Researcher: The target is a DUF2653 family protein from Bacillales, possibly a single domain of it.

Target sequence: MAIICEDDIINAICLSQAYHNNVALEQVEVELGYDEEQYSAEVFLPGKSIMLDAGDMVGALRMWVKEQMHMDPFASRIQLQFNENDGIYATVES

Starting binder, an 84-residue miniprotein: QAASRFERKLEELVAGADLDEEDEKIAAEIKKQLEAYKAFLRFLAASGSSTAADARIKIFMILYLQNLLRKLRRRLRKKAKEKQ

Predicted starting complex, target first:
């Protein structure tokens, strides 16, 4: 089992969104959210913002798992988690 | 251009803020890493090529700068909240 910390979830979303929107990586900002029911990410791009749901976030994490962790993104179980000490993180199990 | 965006973000974060010793260390590290990023960009421009390894280094430098800025922002937000 591997852990993806909050900063790396944000980084994964930044990379995914920079790619899909054809913007420079440094122009992407992300704020994560959790309201005890749903995970979300607000993505700030030049001139607009987008809200991602948990499914969108896991999609960005699959890309991260493949490219940065060198694991099979579809043979891995990726789950978003929350605790008060670490905030939002993800677990990756093969 | 990308480097100037990071410079503006740092200036905006520290404007009027009461920085403690740890905040100053983080700000200094941001400035150090920004100069390294600029130097790397000049190297890539001079060499006329960009390998997969070079692209990966560039991404790492950007992500590290963003992590440092988030760390400083979180610290300054927490202190502002405590003064209310």
């Amino acid at each position: 089992m591997a852990i993806i910390c909050e900063d790396d979830i944000i980084n994964a979303i930044c990379l995914s969104q920079a790619y899909h929107n054809n913007v420079a990586l440094e122009q992407v900002e992300v704020e994560l959210g959790y309201d005890e029911e749903q995970y979300s990410a607000e993505v700030f791009l030049p001139g607009k913002s987008i809200m991602l749901d948990a499914g969108d976030m896991v999609g960005a994490l699959r890309m991260w798992v493949k490219e940065q962790m060198h694991m099979d993104p579809f043979a891995s179980r990726i789950q978003l988690q929350f605790n008060e000490n670490d905030g939002i993180y993800a677990t990756v199990e093969s | 251009q990308a480097a100037s965006r990071f410079e503006r973000k740092l200036e905006e974060l520290v404007a009027g803020a009461d920085l403690d010793e740890e905040d100053e260390k983080i700000a200094a590290e941001i400035k150090k890493q920004l100069e390294a990023y600029k130097a790397f960009l000049r190297f890539l421009a001079a060499s006329g090529s960009s390998t997969a390894a070079d692209a990966r280094i560039k991404i790492f430098m950007i992500l590290y700068l963003q992590n440092l800025l988030r760390k400083l922002r979180r610290r300054l937000r927490k202190k502002a909240k405590e003064k209310q």

What is the site like?

Modeller: It is largely acidic. The target offers Glu6, Asp7, Ile10, Asn11, Leu15, Leu25, Glu26, Gln27, Trp64 and Gln68 on helices, Val28 on a loop, and Glu29 and Glu31 on strands. All structures and outcomes here are computed, with no experiment to confirm them.

Researcher: What does Arg5→Glu/Arg70→Ser do to the binder?

Modeller: Predicted affinity falls sharply, and no reliable binding pose emerges. Arg70, in helix 3, originally pairs with target Asp7, rests against Ile10 and hydrogen-bonds to Asn11. Serine is short and uncharged, while Glu5 puts an acid near target Glu26. Either mutation could be responsible.

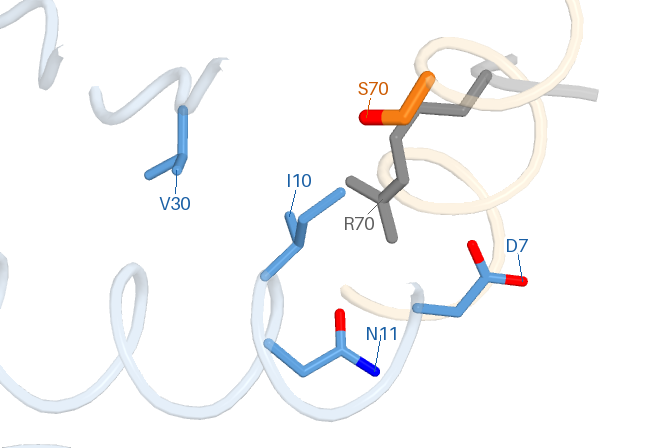
Arg70→Ser beside target Asp7, Ile10 and Asn11, with the old side chain gray, the new one orange and target residues blue. In every panel, a dashed line is a polar contact in that particular model; the discussion ignores those that don't recur across predictions.

Researcher: And Tyr64→Asp, in helix 3?

Modeller: It is a better predicted binder and becomes the working design. Neither residue has a lasting target contact, so the effect seems indirect. Binder Arg5 and Lys9 gain polar bonds to target Glu26, and Phe60 meets target Trp64, although bonds to target Asn11 and Asp7 are lost.

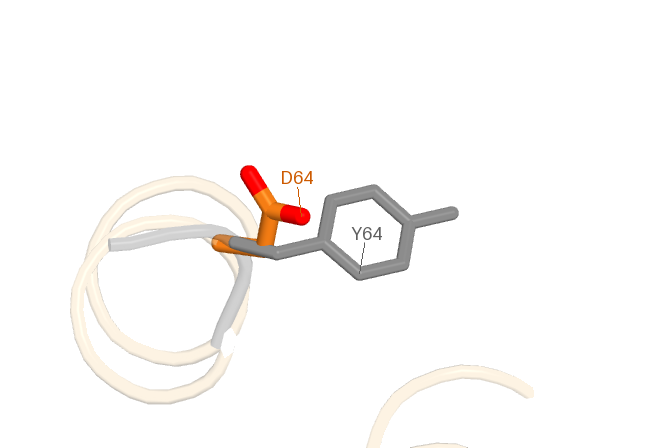
Tyr64→Asp, with no target residue close enough to draw.

Researcher: What about Arg5→Lys, in helix 1?

Modeller: The modelled interaction gets weaker, so Arg5 stays. Arginine lies against target Glu26 and Gln27 and forms a salt bridge with Glu26, whereas lysine only grazes them. Positive charge alone apparently cannot replace close contact.

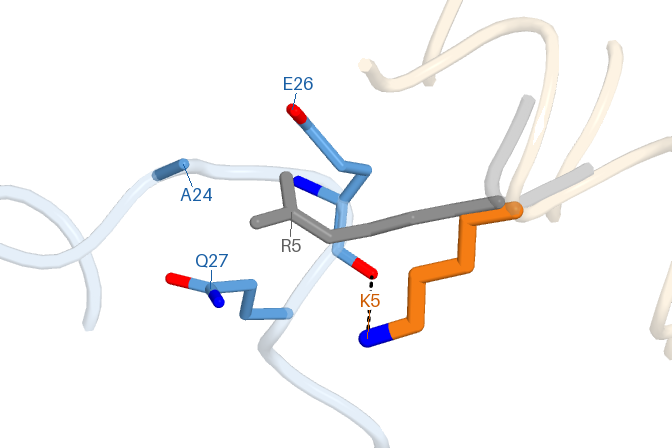
Arg5→Lys near target Glu26 and Gln27.

Researcher: How does Asn67→Asp fare?

Modeller: Predicted affinity is about unchanged, and the mutation is not kept. Asn67, in helix 3, leans on target Asp7. Aspartate hydrogen-bonds to target Asn11 but brings negative charge near Asp7 and Asp8, so gain and cost may cancel.

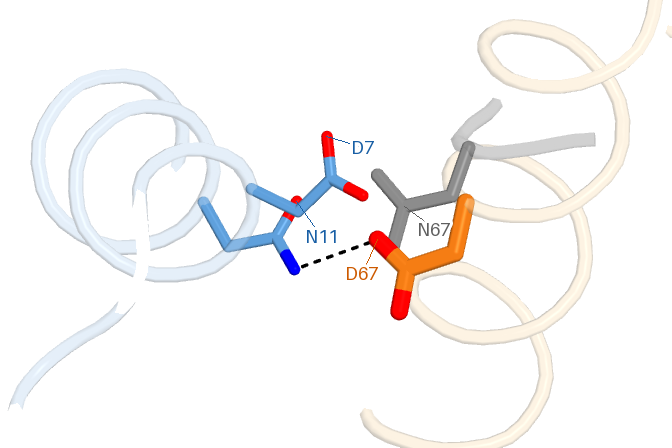
Asn67→Asp beside target Asp7 and Asn11.

Researcher: What happens with Arg56→Asn/Arg70→Phe?

Modeller: The calculation strongly disfavors it and finds no dependable pose. The pair removes Arg56's hydrogen bond to target Gln68 and Arg70's salt bridge to target Asp7. Phenylalanine cannot pair with an acid, but the two effects can't be separated.

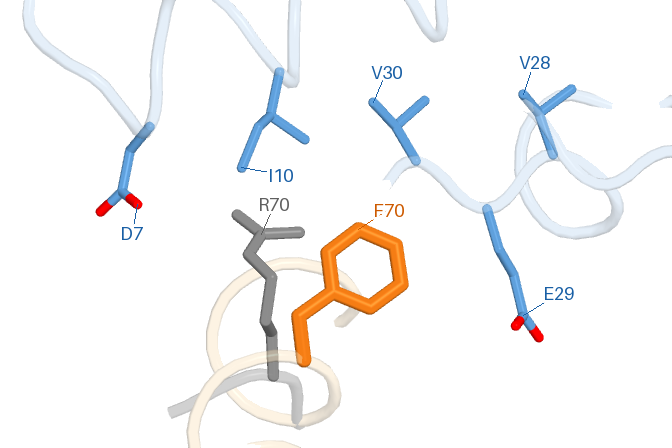
Arg70→Phe with target Asp7, Ile10, Val28, Glu29 and Val30.

Researcher: And Asn67→Asp/Arg77→His?

Modeller: That is a poorer predicted binder, so it is dropped. Asp67 again bonds to target Asn11 while sitting near Asp7. Arg77 brushes target Glu31, and the shorter, mostly neutral histidine loses touch. Since Asn67→Asp alone makes little difference, His77 is the likelier cause.

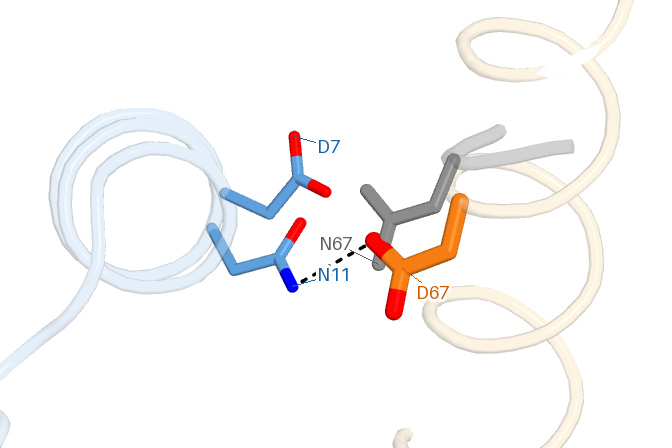
Asn67→Asp next to target Asp7 and Asn11.

Researcher: What of Lys9→Met/Ile62→Val?

Modeller: Predicted affinity decreases greatly, leaving the pose uncertain. Lys9, in helix 1, pairs with target Glu29 and hydrogen-bonds to the Glu26 backbone, and methionine's side chain can do neither. Ile62, in helix 3, covers target Leu25 and Glu26, where valine offers less bulk. Both losses may count.

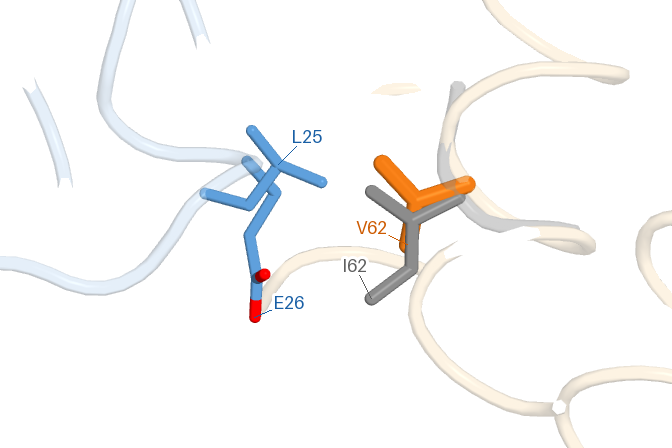
Ile62→Val beside target Leu25 and Glu26.

Researcher: And Lys9→His by itself?

Modeller: The modelled interaction gets much weaker. Histidine hardly reaches target Glu26 or Glu29, and binder Ile62 also slips off Glu26. Bonds gained at target Asp7 and Asn11 don't compensate, which suggests that lysine's reach and charge matter here.

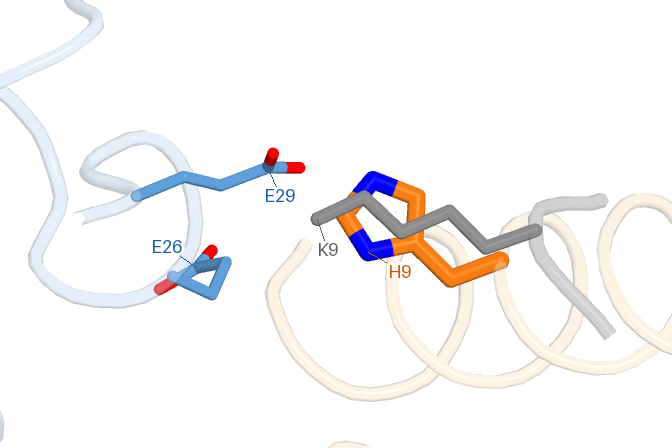
Lys9→His near target Glu26 and Glu29.

Researcher: What about Lys9→Arg/Arg70→Ser?

Modeller: This is a far poorer predicted binder, without a trustworthy pose. Arg9 retains the charge facing target Glu29, though in a bulkier group, while Ser70 gives up the pairing with target Asp7. Arginine at 9 can't be judged separately, and the working design stands.

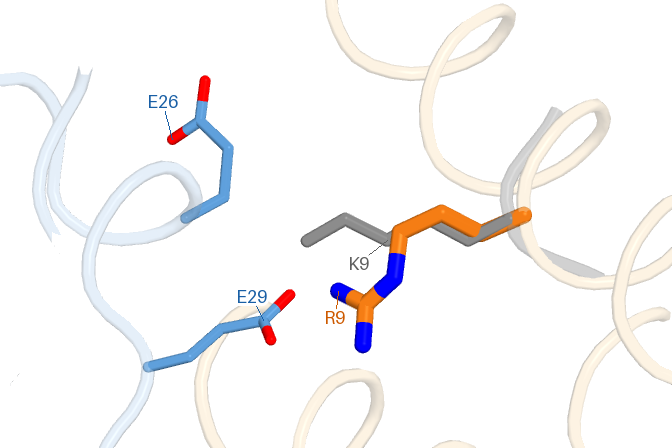
Lys9→Arg, laid onto the earlier design's pose, with target Glu26 and Glu29.

Researcher: How about Phe6→Leu/Val14→Ile, both in helix 1?

Modeller: Predicted affinity rises sharply, and both join the working design. Leu6 rests on target Glu26 as phenylalanine did, and position 14 has no stable target contact either way. Binder Gln66 now lies against Glu26 but loses a hydrogen bond to the target's Leu25 backbone. These contacts hardly explain the gain; the helices may settle together better, but neither mutation can be credited alone.

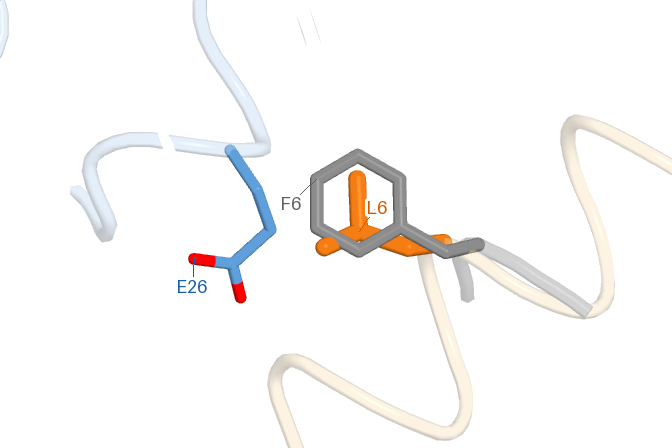
Phe6→Leu beside target Glu26.

Researcher: And Gln1→Met, at the binder's tip?

Modeller: The calculation disfavors it, so Gln1 remains. Glutamine's faint contact with target Glu26 disappears. Binder Phe60 also leaves target Trp64 and Gln68, and Leu63 leaves target Leu15. That lost packing may matter, though its link to the tip is unclear.

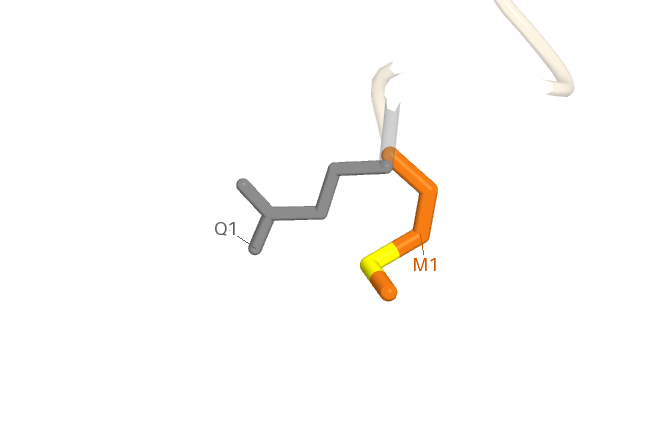
Gln1→Met, with no target residue within drawing range.

Researcher: What does Phe60→Asn/Arg70→Ile do?

Modeller: Predicted affinity falls steeply, and the binder has no convincing placement. Asparagine replaces the helix 3 ring that rests on target Trp64 and Gln68, and isoleucine cannot form Arg70's salt bridge with target Asp7. Every variant lacking Arg70 so far fares this way, though each carries another mutation.

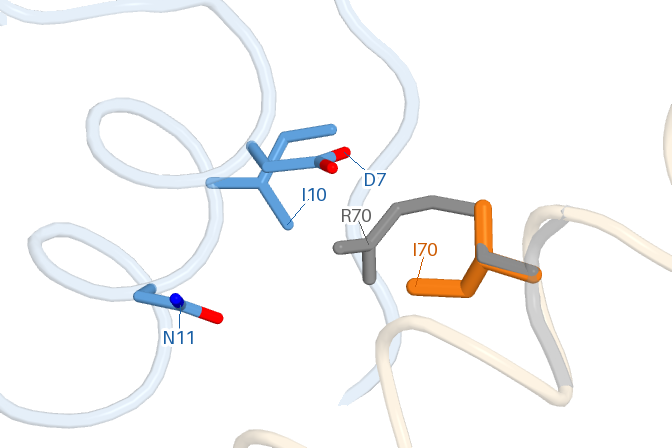
Arg70→Ile, laid onto the earlier design's pose, with target Asp7, Ile10 and Asn11.

Researcher: And Ala2→Tyr/Phe60→Thr?

Modeller: It is strongly disfavored by the calculation. Tyr2 touches target Glu26 as alanine did, but binder Leu6 loses Glu26 and Arg5 loses target Gln27. Thr60 no longer reaches target Trp64 or Gln68. The bulky tyrosine may displace helix 1, the missing ring at 60 may hurt, or both.

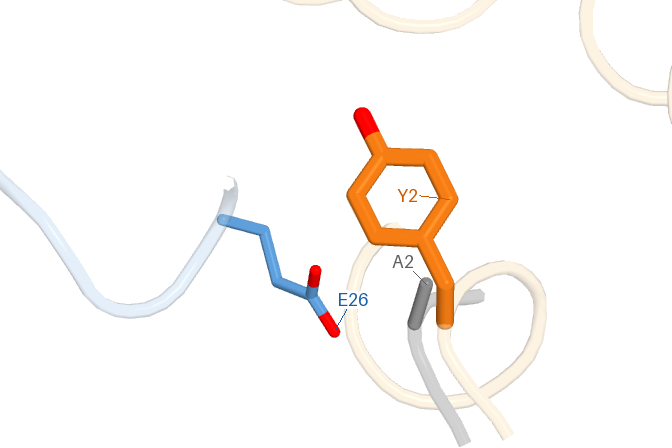
Ala2→Tyr beside target Glu26.

Researcher: What about Asn67→Asp/Arg74→Tyr?

Modeller: The modelled interaction becomes far weaker, and the working design is unchanged. Asp67 makes its familiar bond to target Asn11, close to Asp7. Arg74, in helix 3, forms a salt bridge with target Glu6, whereas tyrosine holds no contact. Asn67→Asp is neutral in an earlier design, so I suspect the lost arginine.

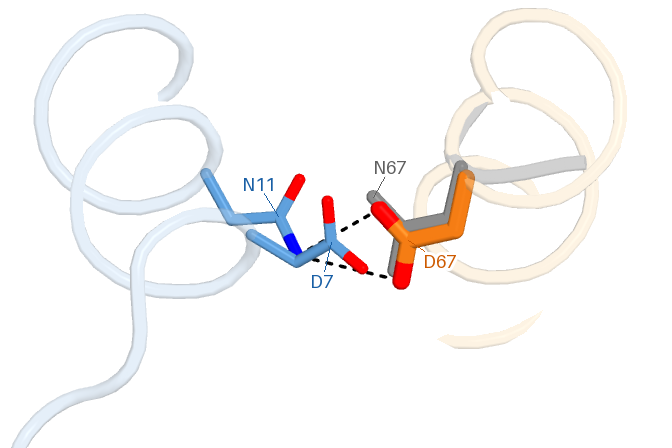
Asn67→Asp with target Asp7 and Asn11.

Researcher: How does Arg5→Val/Gln66→Lys fare?

Modeller: Predicted affinity increases, and the pair is carried forward. Val5 gives up the salt bridge to target Glu26 but still lies against Glu26 and Gln27. Gln66, in helix 3, hydrogen-bonds to the target backbone at Glu26 and Val28; lysine keeps those bonds and adds both a backbone bond and packing at Leu25. Its amine plausibly suits the carbonyl oxygens there. Binder Tyr37 also gains a hydrogen bond to Glu26, while Phe60 leaves target Trp64. Neither mutation is tested alone.

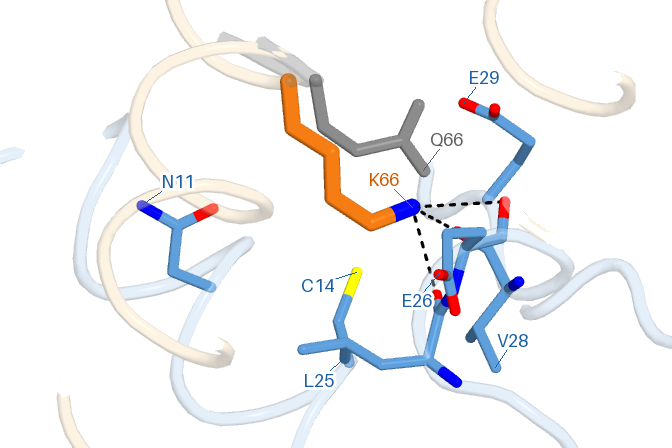
Gln66→Lys with target Asn11, Leu25, Glu26, Val28 and Glu29.

Researcher: And Asp23→Ala/Tyr37→Leu, in helix 2?

Modeller: The modelled interaction is about as strong, and neither is adopted. Position 23 stays clear of the target. Leu37 loses tyrosine's hydrogen bond and packing with target Glu26, while binder Arg56 regains its bond to target Gln68. Tyr37's contact thus looks dispensable.

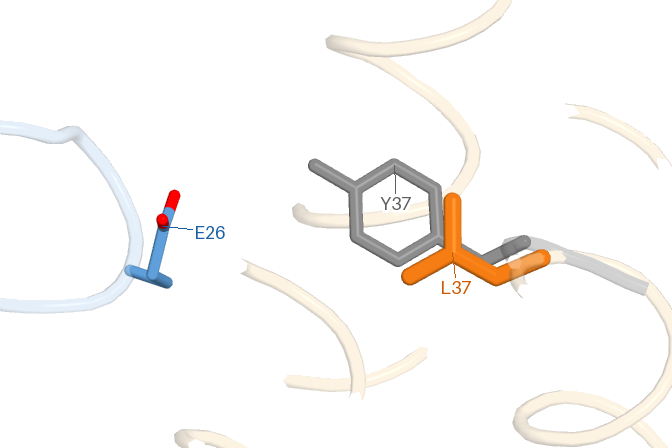
Tyr37→Leu near target Glu26.

Researcher: What about Ala28→Gly/Lys71→His?

Modeller: Predicted affinity holds about level, so the working design stays. Neither position, in helices 2 and 3 respectively, engages the target before or after, which fits the result.

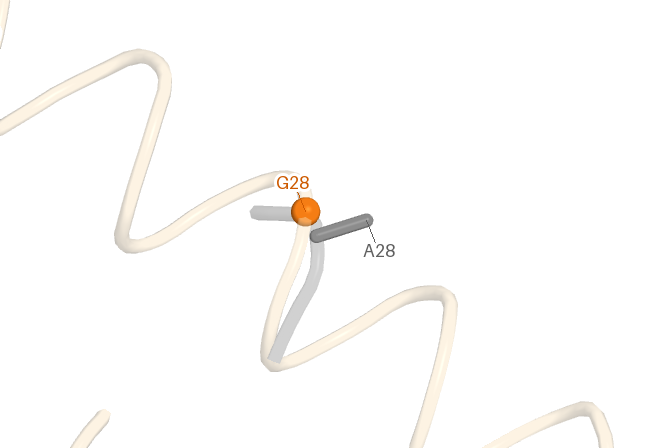
Ala28→Gly, with no target residue near enough to show.

Researcher: Which design is best overall?

Modeller: The one from round 15, carrying Arg5→Val/Phe6→Leu/Val14→Ile/Tyr64→Asp/Gln66→Lys. It is a far better predicted binder than the start, with a confidently modelled interface.

Final sequence: QAASVLERKLEELIAGADLDEEDEKIAAEIKKQLEAYKAFLRFLAASGSSTAADARIKIFMILDLKNLLRKLRRRLRKKAKEKQ

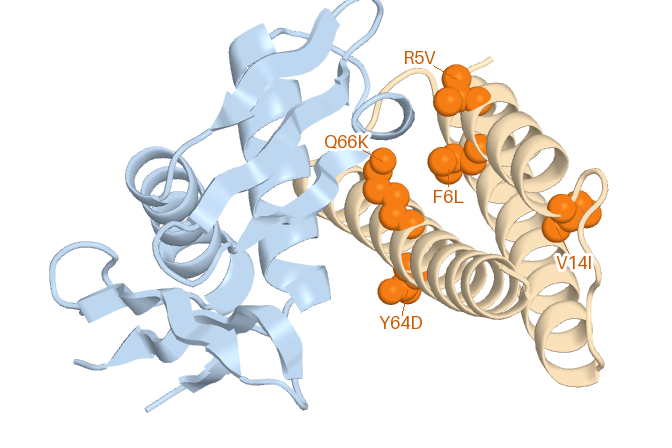
The final complex, with the target pale blue, the binder pale orange and side chains that differ from the start as orange spheres.

Researcher: So what does this target want from a binder?

Modeller: The predictions favor long, positive side chains facing its acids: Lys9 at target Glu29, Arg70 at Asp7, Arg74 at Glu6 and Asp7, and Arg77 at Glu31. Lys9 has the most direct support; the evidence for the arginines comes from paired mutations.

They also favor close packing around target Leu25, Glu26 and Gln27. Binder Ala2, Val5 and Leu6 supply compact nonpolar groups, while Lys66 bonds to the target backbone. Ile59, Ile62 and Leu63 cover target Leu25, extending to Leu15 and Trp64, and Asn67 offers a polar partner to target Asn11. Positions without direct contact can matter too, as binder Asp64 shows.

The calculations argue against histidine at 9, lysine at 5 and methionine at 1. Less conclusively, they discourage removing the arginines at 70, 74 and 77, or putting a small polar residue in place of Phe60.